Biochemist: The target is the bacterial small ribosomal subunit protein bS20: MPHTRSAKKNMRKSHKARLRNRSAKSAMRTAIRKVLASSSPEEATEALRRATSVIDRTAKKGIIHKNTAARYKSRLARIVQNLVQA

The starting nanobody is: QVQLQESGGGLVQAGGSLRLSCAASGRLLRDFNVGWYRQAPGKEREFVATITYSGVTDYADSVKGRFTISRDNAKNTVYLQMNSLKPEDTAVYYCAAVRSIEYNRVYRRPSEYTYWGQGTQVTVSS

The predicted pose of the binder on its target:
Amino acid sequence: MPHTRSAKKNMRKSHKARLRNRSAKSAMRTAIRKVLASSSPEEATEALRRATSVIDRTAKKGIIHKNTAARYKSRLARIVQNLVQA
Amino acid sequence: QVQLQESGGGLVQAGGSLRLSCAASGRLLRDFNVGWYRQAPGKEREFVATITYSGVTDYADSVKGRFTISRDNAKNTVYLQMNSLKPEDTAVYYCAAVRSIEYNRVYRRPSEYTYWGQGTQVTVSS
């Protein structure tokens, strides 16, 4: 249990960072889910634009690795391309 | 938007074999994880097998070594080969599909699947 002012501040900062990271990941997963559930080319294309933005921001914050972000964007783009071409 | 149709069910003697097919219309299955579930009268729907869009497979313990799931993206079809059938395998078999972001993520829970077929009856007599 932290008993110094510095230890207490670090624990509160760590908790706050964890909450922000969870919230950012949740927002990213929600944006991804909208792409995956899209039923029309128009809906899918807009969902992809939004998901790409959220994924890029999440990676820039260091919450996910840049390789993970690239893989997600590539996979989502392929899914949307297949849906548009159908 | 995706319509799934199972086929290949029927009546078979214990120890026999059947091959179920899950064919899709409207969209290509190549982007989907596909699972097989079964439901016997008075029982809950249970997981049987799943195959990811990348080809990774997973099986319920009760069917391991007897059932094989496979996919043929050119035919837009997923198969369940069922060997060494037992009376306990009697059920309506359903295929289900969901798009996945993860390369190798296996889904076992029915709630994780978006699209469902109408089912095909498999009856194994002793």

Structural biologist: Every structure and binding outcome here is computed, with no experimental measurement behind it.

Biochemist: Numbering each chain sequentially, what do R30S and R99L do to the nanobody?

Structural biologist: Computed binding goes up, and this variant becomes the current lead. In CDR1, Arg30 hydrogen-bonds to target Asn82 but sits near target Arg78, another positive charge. Ser30 makes no steady contact. In CDR3, Leu99 gives up arginine's hydrogen bond to the backbone of target Leu36, but still rests against that residue and also reaches Ile79. Less repulsion and a better hydrophobic match are both plausible reasons.

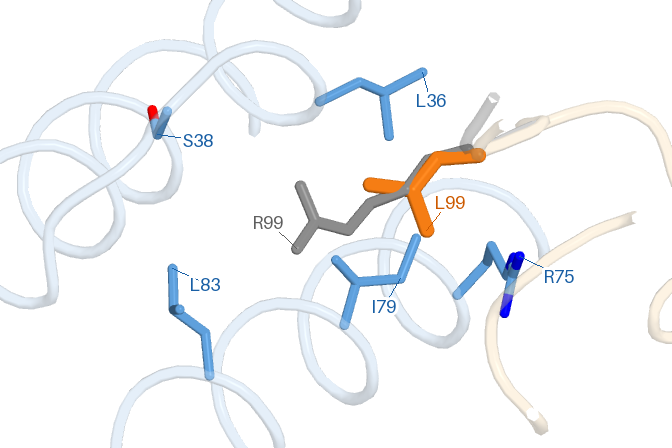
R99L, with the old side chain gray, the new one orange, and target residues including Leu36 and Ile79 blue. These views use one predicted model apiece and draw its polar contacts as dashes; a bond that most other predictions lack is treated as absent in the text.

Biochemist: What happens when D31V and Y103P are added?

Structural biologist: The modelled interaction gets much stronger, so both carry forward. Val31 in CDR1 keeps the backbone hydrogen bond to target Arg75 and contact with Asn82, but loses aspartate's salt bridge to Arg75, hydrogen bond to Asn82 and contact with Ile79. Neither residue at CDR3 position 103 steadily touches the target. Those local changes don't explain the gain. Elsewhere, binder Arg27 and the Leu28 backbone now hydrogen-bond to target Asn82, and binder Gln1 to the backbone of target Ser38, so the loops may sit better overall.

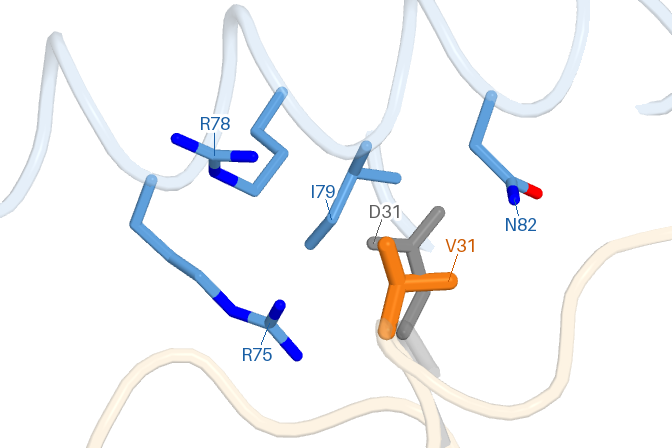
D31V beside target Arg75, Ile79 and Asn82.

Biochemist: How about V31W, Y53D and S100W together?

Structural biologist: They are predicted to destabilize the complex severely, and the current lead stays. In that lead, binder Val31 and Ser100 hydrogen-bond to target Arg75 through their backbones, while Tyr53 in CDR2 lies against it. The variant cannot be placed reliably, so its contacts are unknown. Bulky tryptophans may crowd this region, and aspartate, despite its complementary charge, lacks tyrosine's broad ring.

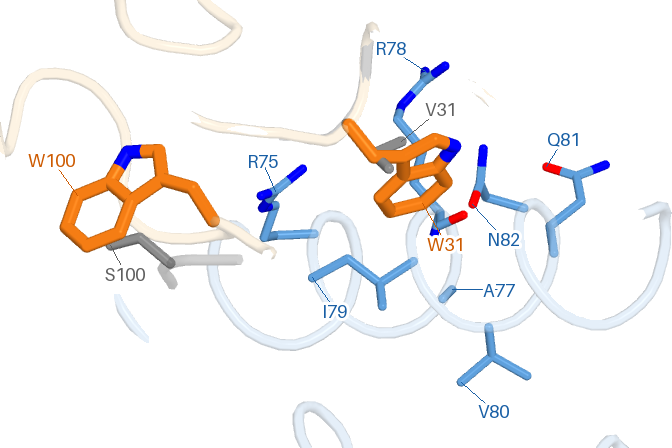
V31W and S100W laid onto the current lead's pose, near target Arg75, Ile79 and Asn82.

Biochemist: What comes of F32Y with L99R?

Structural biologist: Computed binding goes down sharply, and neither is kept. CDR1 residue 32 only grazes target Asn82 either way. Binder Arg99 retains contact with target Leu36 and Ile79 and adds hydrogen bonds to the backbones of Leu36 and Ser38, while binder Ile101 gains a backbone bond to target Arg75. However, binder Val31 loses its bond to Arg75, Tyr53 its packing there, and Arg27 its bond to target Asn82. New hydrogen bonds apparently need not compensate for disturbing the other loops.

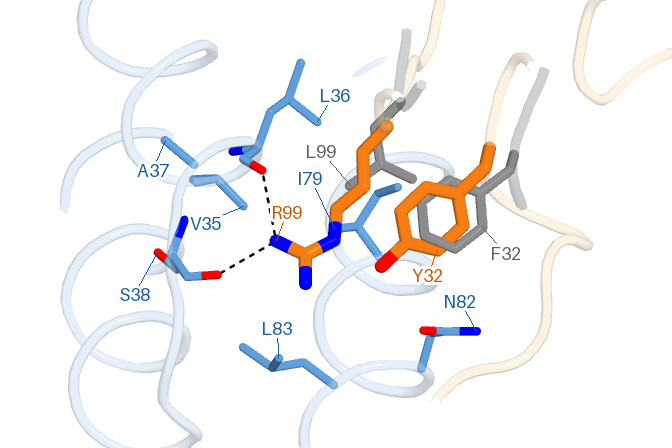
L99R and F32Y with target Leu36, Ser38, Ile79 and Asn82.

Biochemist: And the combination of Y53W, L99R and E102D?

Structural biologist: The modelled interaction gets far weaker, leaving the current lead in place. No dependable arrangement emerges. In the lead, binder Tyr53 meets target Arg75, Leu99 covers target Leu36 and Ile79, and Glu102 in CDR3 touches and hydrogen-bonds to target Tyr72. A larger ring, a charge on a hydrophobic patch or aspartate's shorter reach could each contribute.

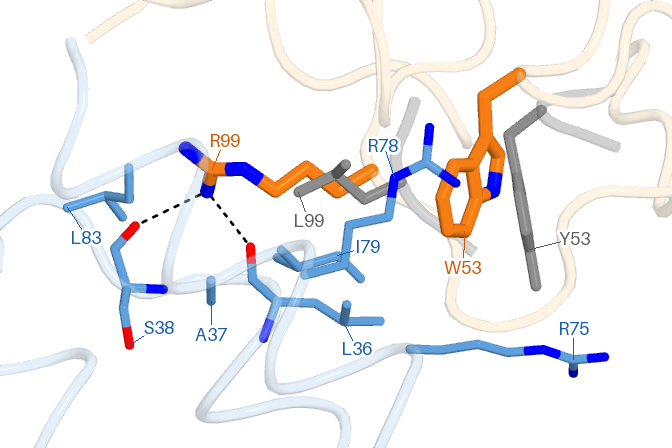
L99R and Y53W near target Leu36, Arg75 and Ile79.

Biochemist: What do L28N, S100Q and I101Y give?

Structural biologist: They are predicted to stabilize the complex, and all three join the current lead. Asn28 in CDR1 preserves the backbone hydrogen bond to target Asn82. In CDR3, Gln100 keeps the backbone bond to target Arg75, and its longer amide side chain reaches target Arg33 for a hydrogen bond. Tyr101 sits against target Ile32 and Tyr72, though without isoleucine's contacts to Arg75 and Leu76. Binder Pro103 also settles against target Arg71. The added contacts may explain the gain, but no substitution can be credited alone.

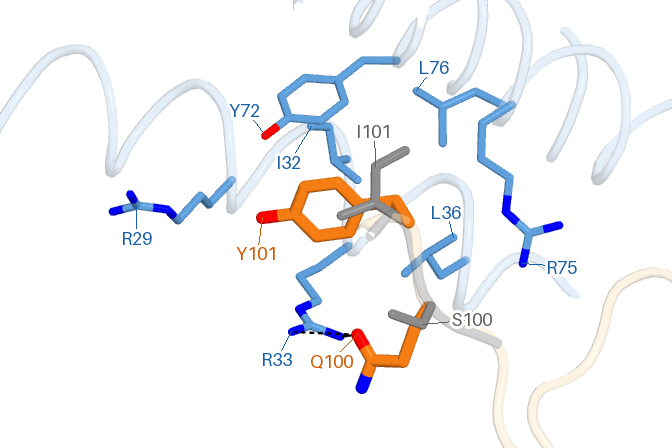
I101Y and S100Q among target Ile32, Arg33, Tyr72 and Arg75.

Biochemist: From there, what is the effect of S30N and L99M?

Structural biologist: Computed binding goes down, so the current lead is unchanged. Binder Asn30 hydrogen-bonds to target Asn82, which serine only brushes, and Met99 covers target Leu36 and Ile79 as leucine does. Binder Val31 gains contact with Ile79, while Pro103 leaves target Arg71. These contacts don't clearly explain the decline, although flexible methionine may cost more to hold still than leucine.

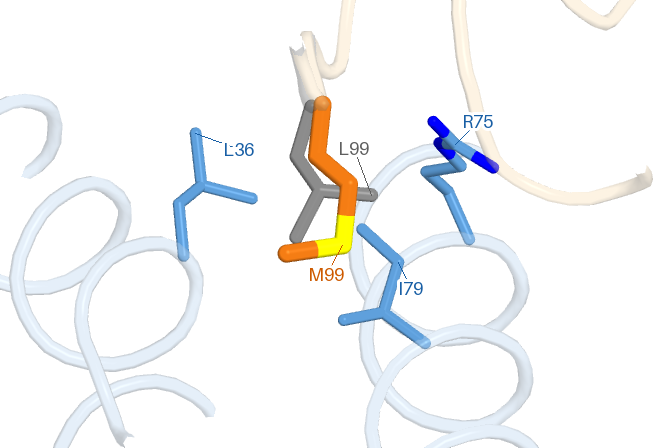
L99M beside target Leu36, Arg75 and Ile79.

Biochemist: How does the variant with S30V and V31S fare?

Structural biologist: Its modelled interaction is much weaker, and it is set aside. Binder residue 30 still hardly meets target Asn82. Ser31 keeps the backbone bond to target Arg75 and replaces valine's packing against Asn82 with a hydrogen bond. Meanwhile, binder Arg27 and Asn28 both lose their bonds to Asn82. The new hydroxyl may compete for that amide, or the pair may shift CDR1.

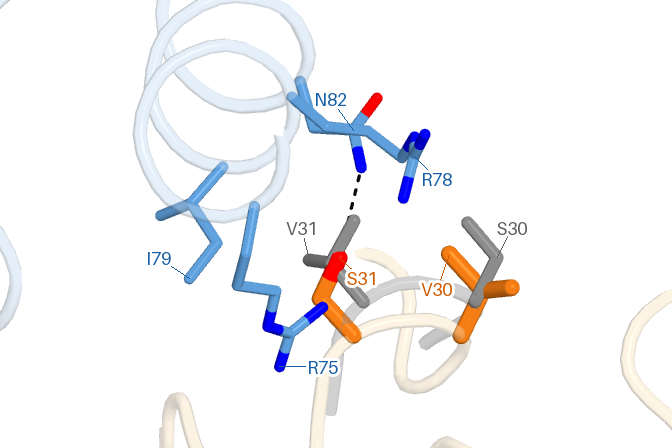
V31S and S30V with target Arg75, Arg78 and Asn82.

Biochemist: What about N28S with E102W?

Structural biologist: The pair is predicted to destabilize the complex greatly and is dropped. Binder Ser28 maintains the backbone bond to target Asn82. Trp102 still leans on target Tyr72, but loses glutamate's hydrogen bond to it and salt bridge to Arg71. Binder Pro103 also leaves Arg71. Fresh packing, of binder Val31 on target Ile79 and binder Tyr101 on target Arg75, seems a poor replacement for a carboxylate matched to a positive charge and a hydroxyl.

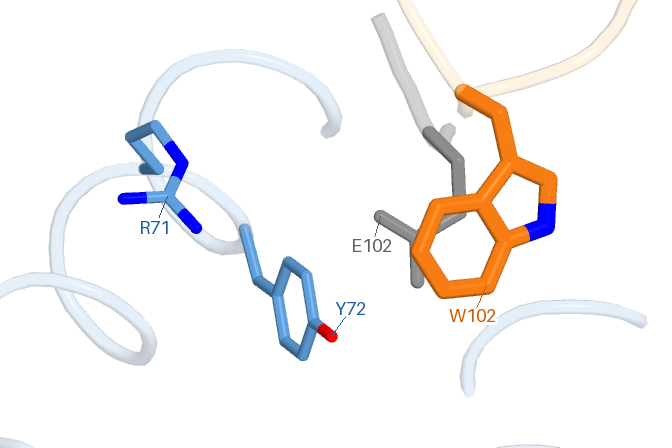
E102W next to target Arg71 and Tyr72.

Biochemist: What follows from G26E and R27Q in CDR1?

Structural biologist: Computed binding falls steeply, and the current lead stands. There, binder Gly26 just skims target Ala86, while Arg27 hydrogen-bonds to target Asn82 and the Ile79 backbone and lies along Leu83. The variant's position is uncertain. Glutamine may be too short to reproduce arginine's contacts, and replacing glycine may restrict the loop's shape.

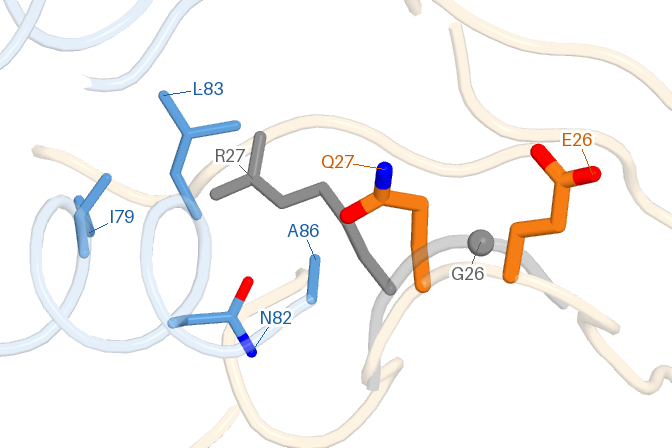
R27Q and G26E overlaid on the current lead's pose, with target Ile79, Asn82, Leu83 and Ala86.

Biochemist: And V31Y paired with P103D?

Structural biologist: The modelled interaction weakens greatly, so neither carries forward. In the current lead, binder Val31 fits against target Asn82, and Pro103 against target Arg71. Without a trustworthy model of the variant, I can only suggest that tyrosine is too large or that losing proline loosens CDR3. An acidic residue near an arginine does not guarantee a salt bridge.

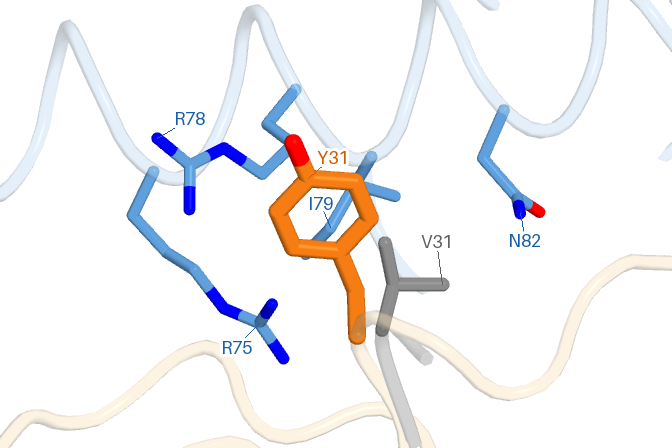
V31Y placed on the current lead's pose, near target Arg75, Ile79 and Asn82.

Biochemist: What do G26L and V31A do?

Structural biologist: They bring a large drop in computed binding and are not retained. The prediction settles on no clear binding geometry. Alanine at binder position 31 offers less surface to target Asn82 than valine, while leucine at 26 adds bulk near target Ala86 and removes glycine's backbone freedom. Either could be responsible.

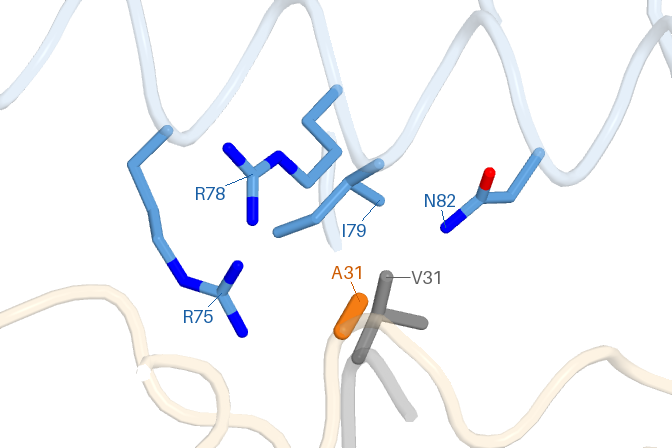
V31A beside target Arg75, Ile79 and Asn82.

Biochemist: How do Y53Q and Y101L compare with the current lead?

Structural biologist: They are predicted to destabilize the complex markedly, so both tyrosines stay. In the lead, binder Tyr53 rests on target Arg75, and Tyr101 on target Ile32 and Tyr72. The variant has no reliable placement, but losing flat aromatic surfaces is a plausible cause. Position 101 accepts isoleucine in earlier leads, so a ring there is not obligatory.

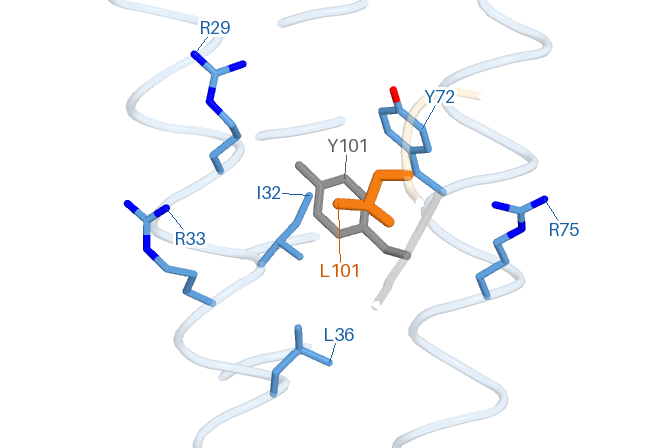
Y101L among target Ile32, Leu36, Tyr72 and Arg75.

Biochemist: What if Y53Q comes with S30H?

Structural biologist: Computed binding goes far down, with no change of lead. Where this variant sits is unresolved. Glutamine removes the binder ring that meets target Arg75, and histidine adds bulk where Ser30 lightly touches target Asn82. The recurrence of Y53Q casts suspicion on it, without isolating it.

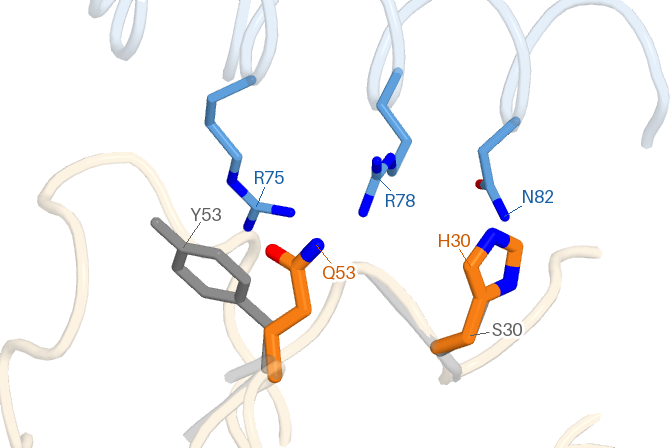
Y53Q and S30H superimposed on the current lead's pose, with target Arg75, Arg78 and Asn82.

Biochemist: And Y53Q with E102I?

Structural biologist: The modelled interaction becomes much weaker, and the current lead remains. No credible pose is available to inspect. Besides the missing ring at binder position 53, isoleucine at 102 can supply neither the salt bridge to target Arg71 nor the side-chain hydrogen bond to target Tyr72, which probably adds to the cost.

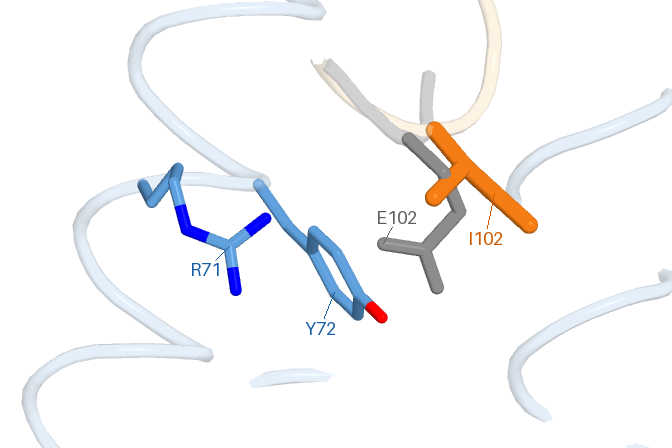
E102I laid onto the current lead's pose, beside target Arg71 and Tyr72.

Biochemist: What happens with just Y53W and L99R?

Structural biologist: Strong destabilization is predicted, and both are left out. The binding geometry is again uncertain, now with binder Glu102 intact, so this pair is unfavorable even without E102D. Tryptophan may fit target Arg75 poorly, and arginine may suit target Leu36 and Ile79 less well than leucine, consistent with the other variants that exchange those residues.

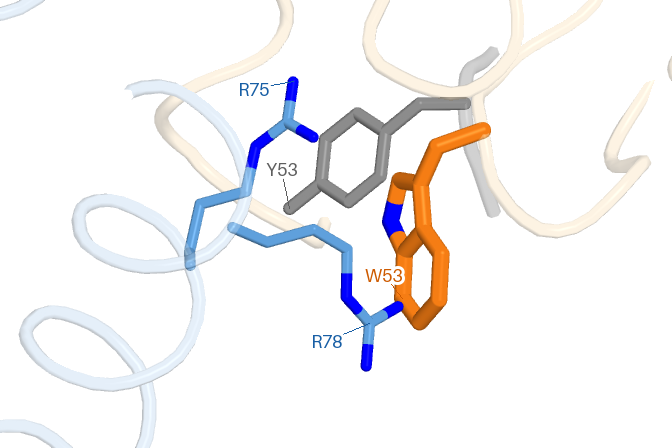
Y53W overlaid on the current lead's pose, near target Arg75 and Arg78.

Biochemist: What is the result of S30K, L99F and Y101R?

Structural biologist: Computed binding drops heavily, and the current lead is kept. The variant's contacts cannot be assigned with confidence. Binder Lys30 and Arg101 bring positive charge toward an arginine-rich surface, with Arg101 replacing the ring against target Ile32 and Tyr72. Phe99 is hydrophobic but may be the wrong shape for target Leu36 and Ile79.

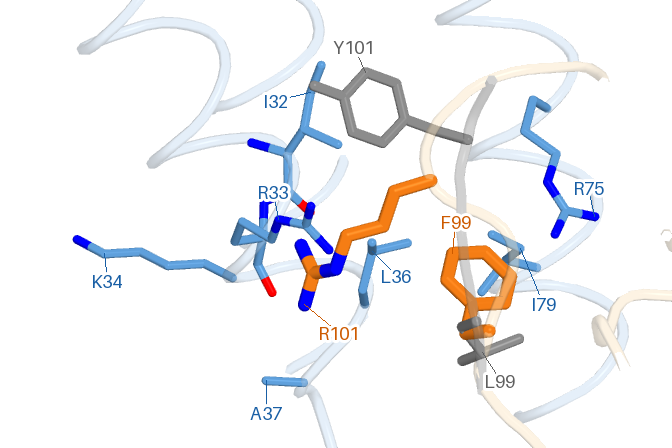
L99F and Y101R placed on the current lead's pose, among target Ile32, Arg33, Leu36 and Ile79.

Biochemist: Which design comes out best overall?

Structural biologist: The one carrying L28N, R30S, D31V, R99L, S100Q, I101Y and Y103P. Its computed binding is far stronger than the starting nanobody's, and its interface is confidently predicted. Its sequence is: QVQLQESGGGLVQAGGSLRLSCAASGRNLSVFNVGWYRQAPGKEREFVATITYSGVTDYADSVKGRFTISRDNAKNTVYLQMNSLKPEDTAVYYCAAVLQYEPNRVYRRPSEYTYWGQGTQVTVSS

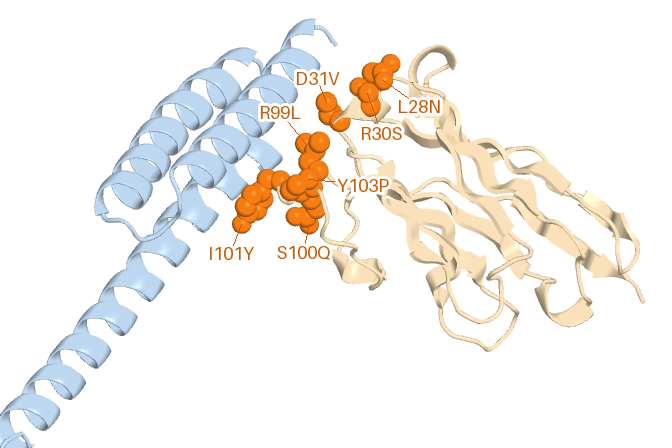
The whole final complex, with the target pale blue, the binder pale orange and side chains that differ from the start as orange spheres.

Biochemist: So what does this target want from a binder?

Structural biologist: The predictions favor hydrophobic packing on its helices, flanked by well-placed polar contacts. In CDR3, that means leucine at 99 for target Leu36 and Ile79, glutamine at 100 reaching target Arg33, and tyrosine at 101 for target Ile32 and Tyr72. Glutamate at 102 pairs with target Arg71 and Tyr72, with proline at 103 alongside.

In the other loops, they favor arginine at 27 and the backbone at 28 bonding to target Asn82, a small serine at 30, compact nonpolar valine at 31, and tyrosine at 53 against target Arg75. The binder backbone at 31 and 100 also holds that arginine.

They disfavor variants that put positive charge at binder positions 30, 99 or 101, enlarge or shrink Val31, or replace Gly26, Tyr53 or Glu102. Because the substitutions all come in groups, each preference is an inference. Across the series, an added hydrogen bond tends not to raise computed binding when existing contacts are lost with it.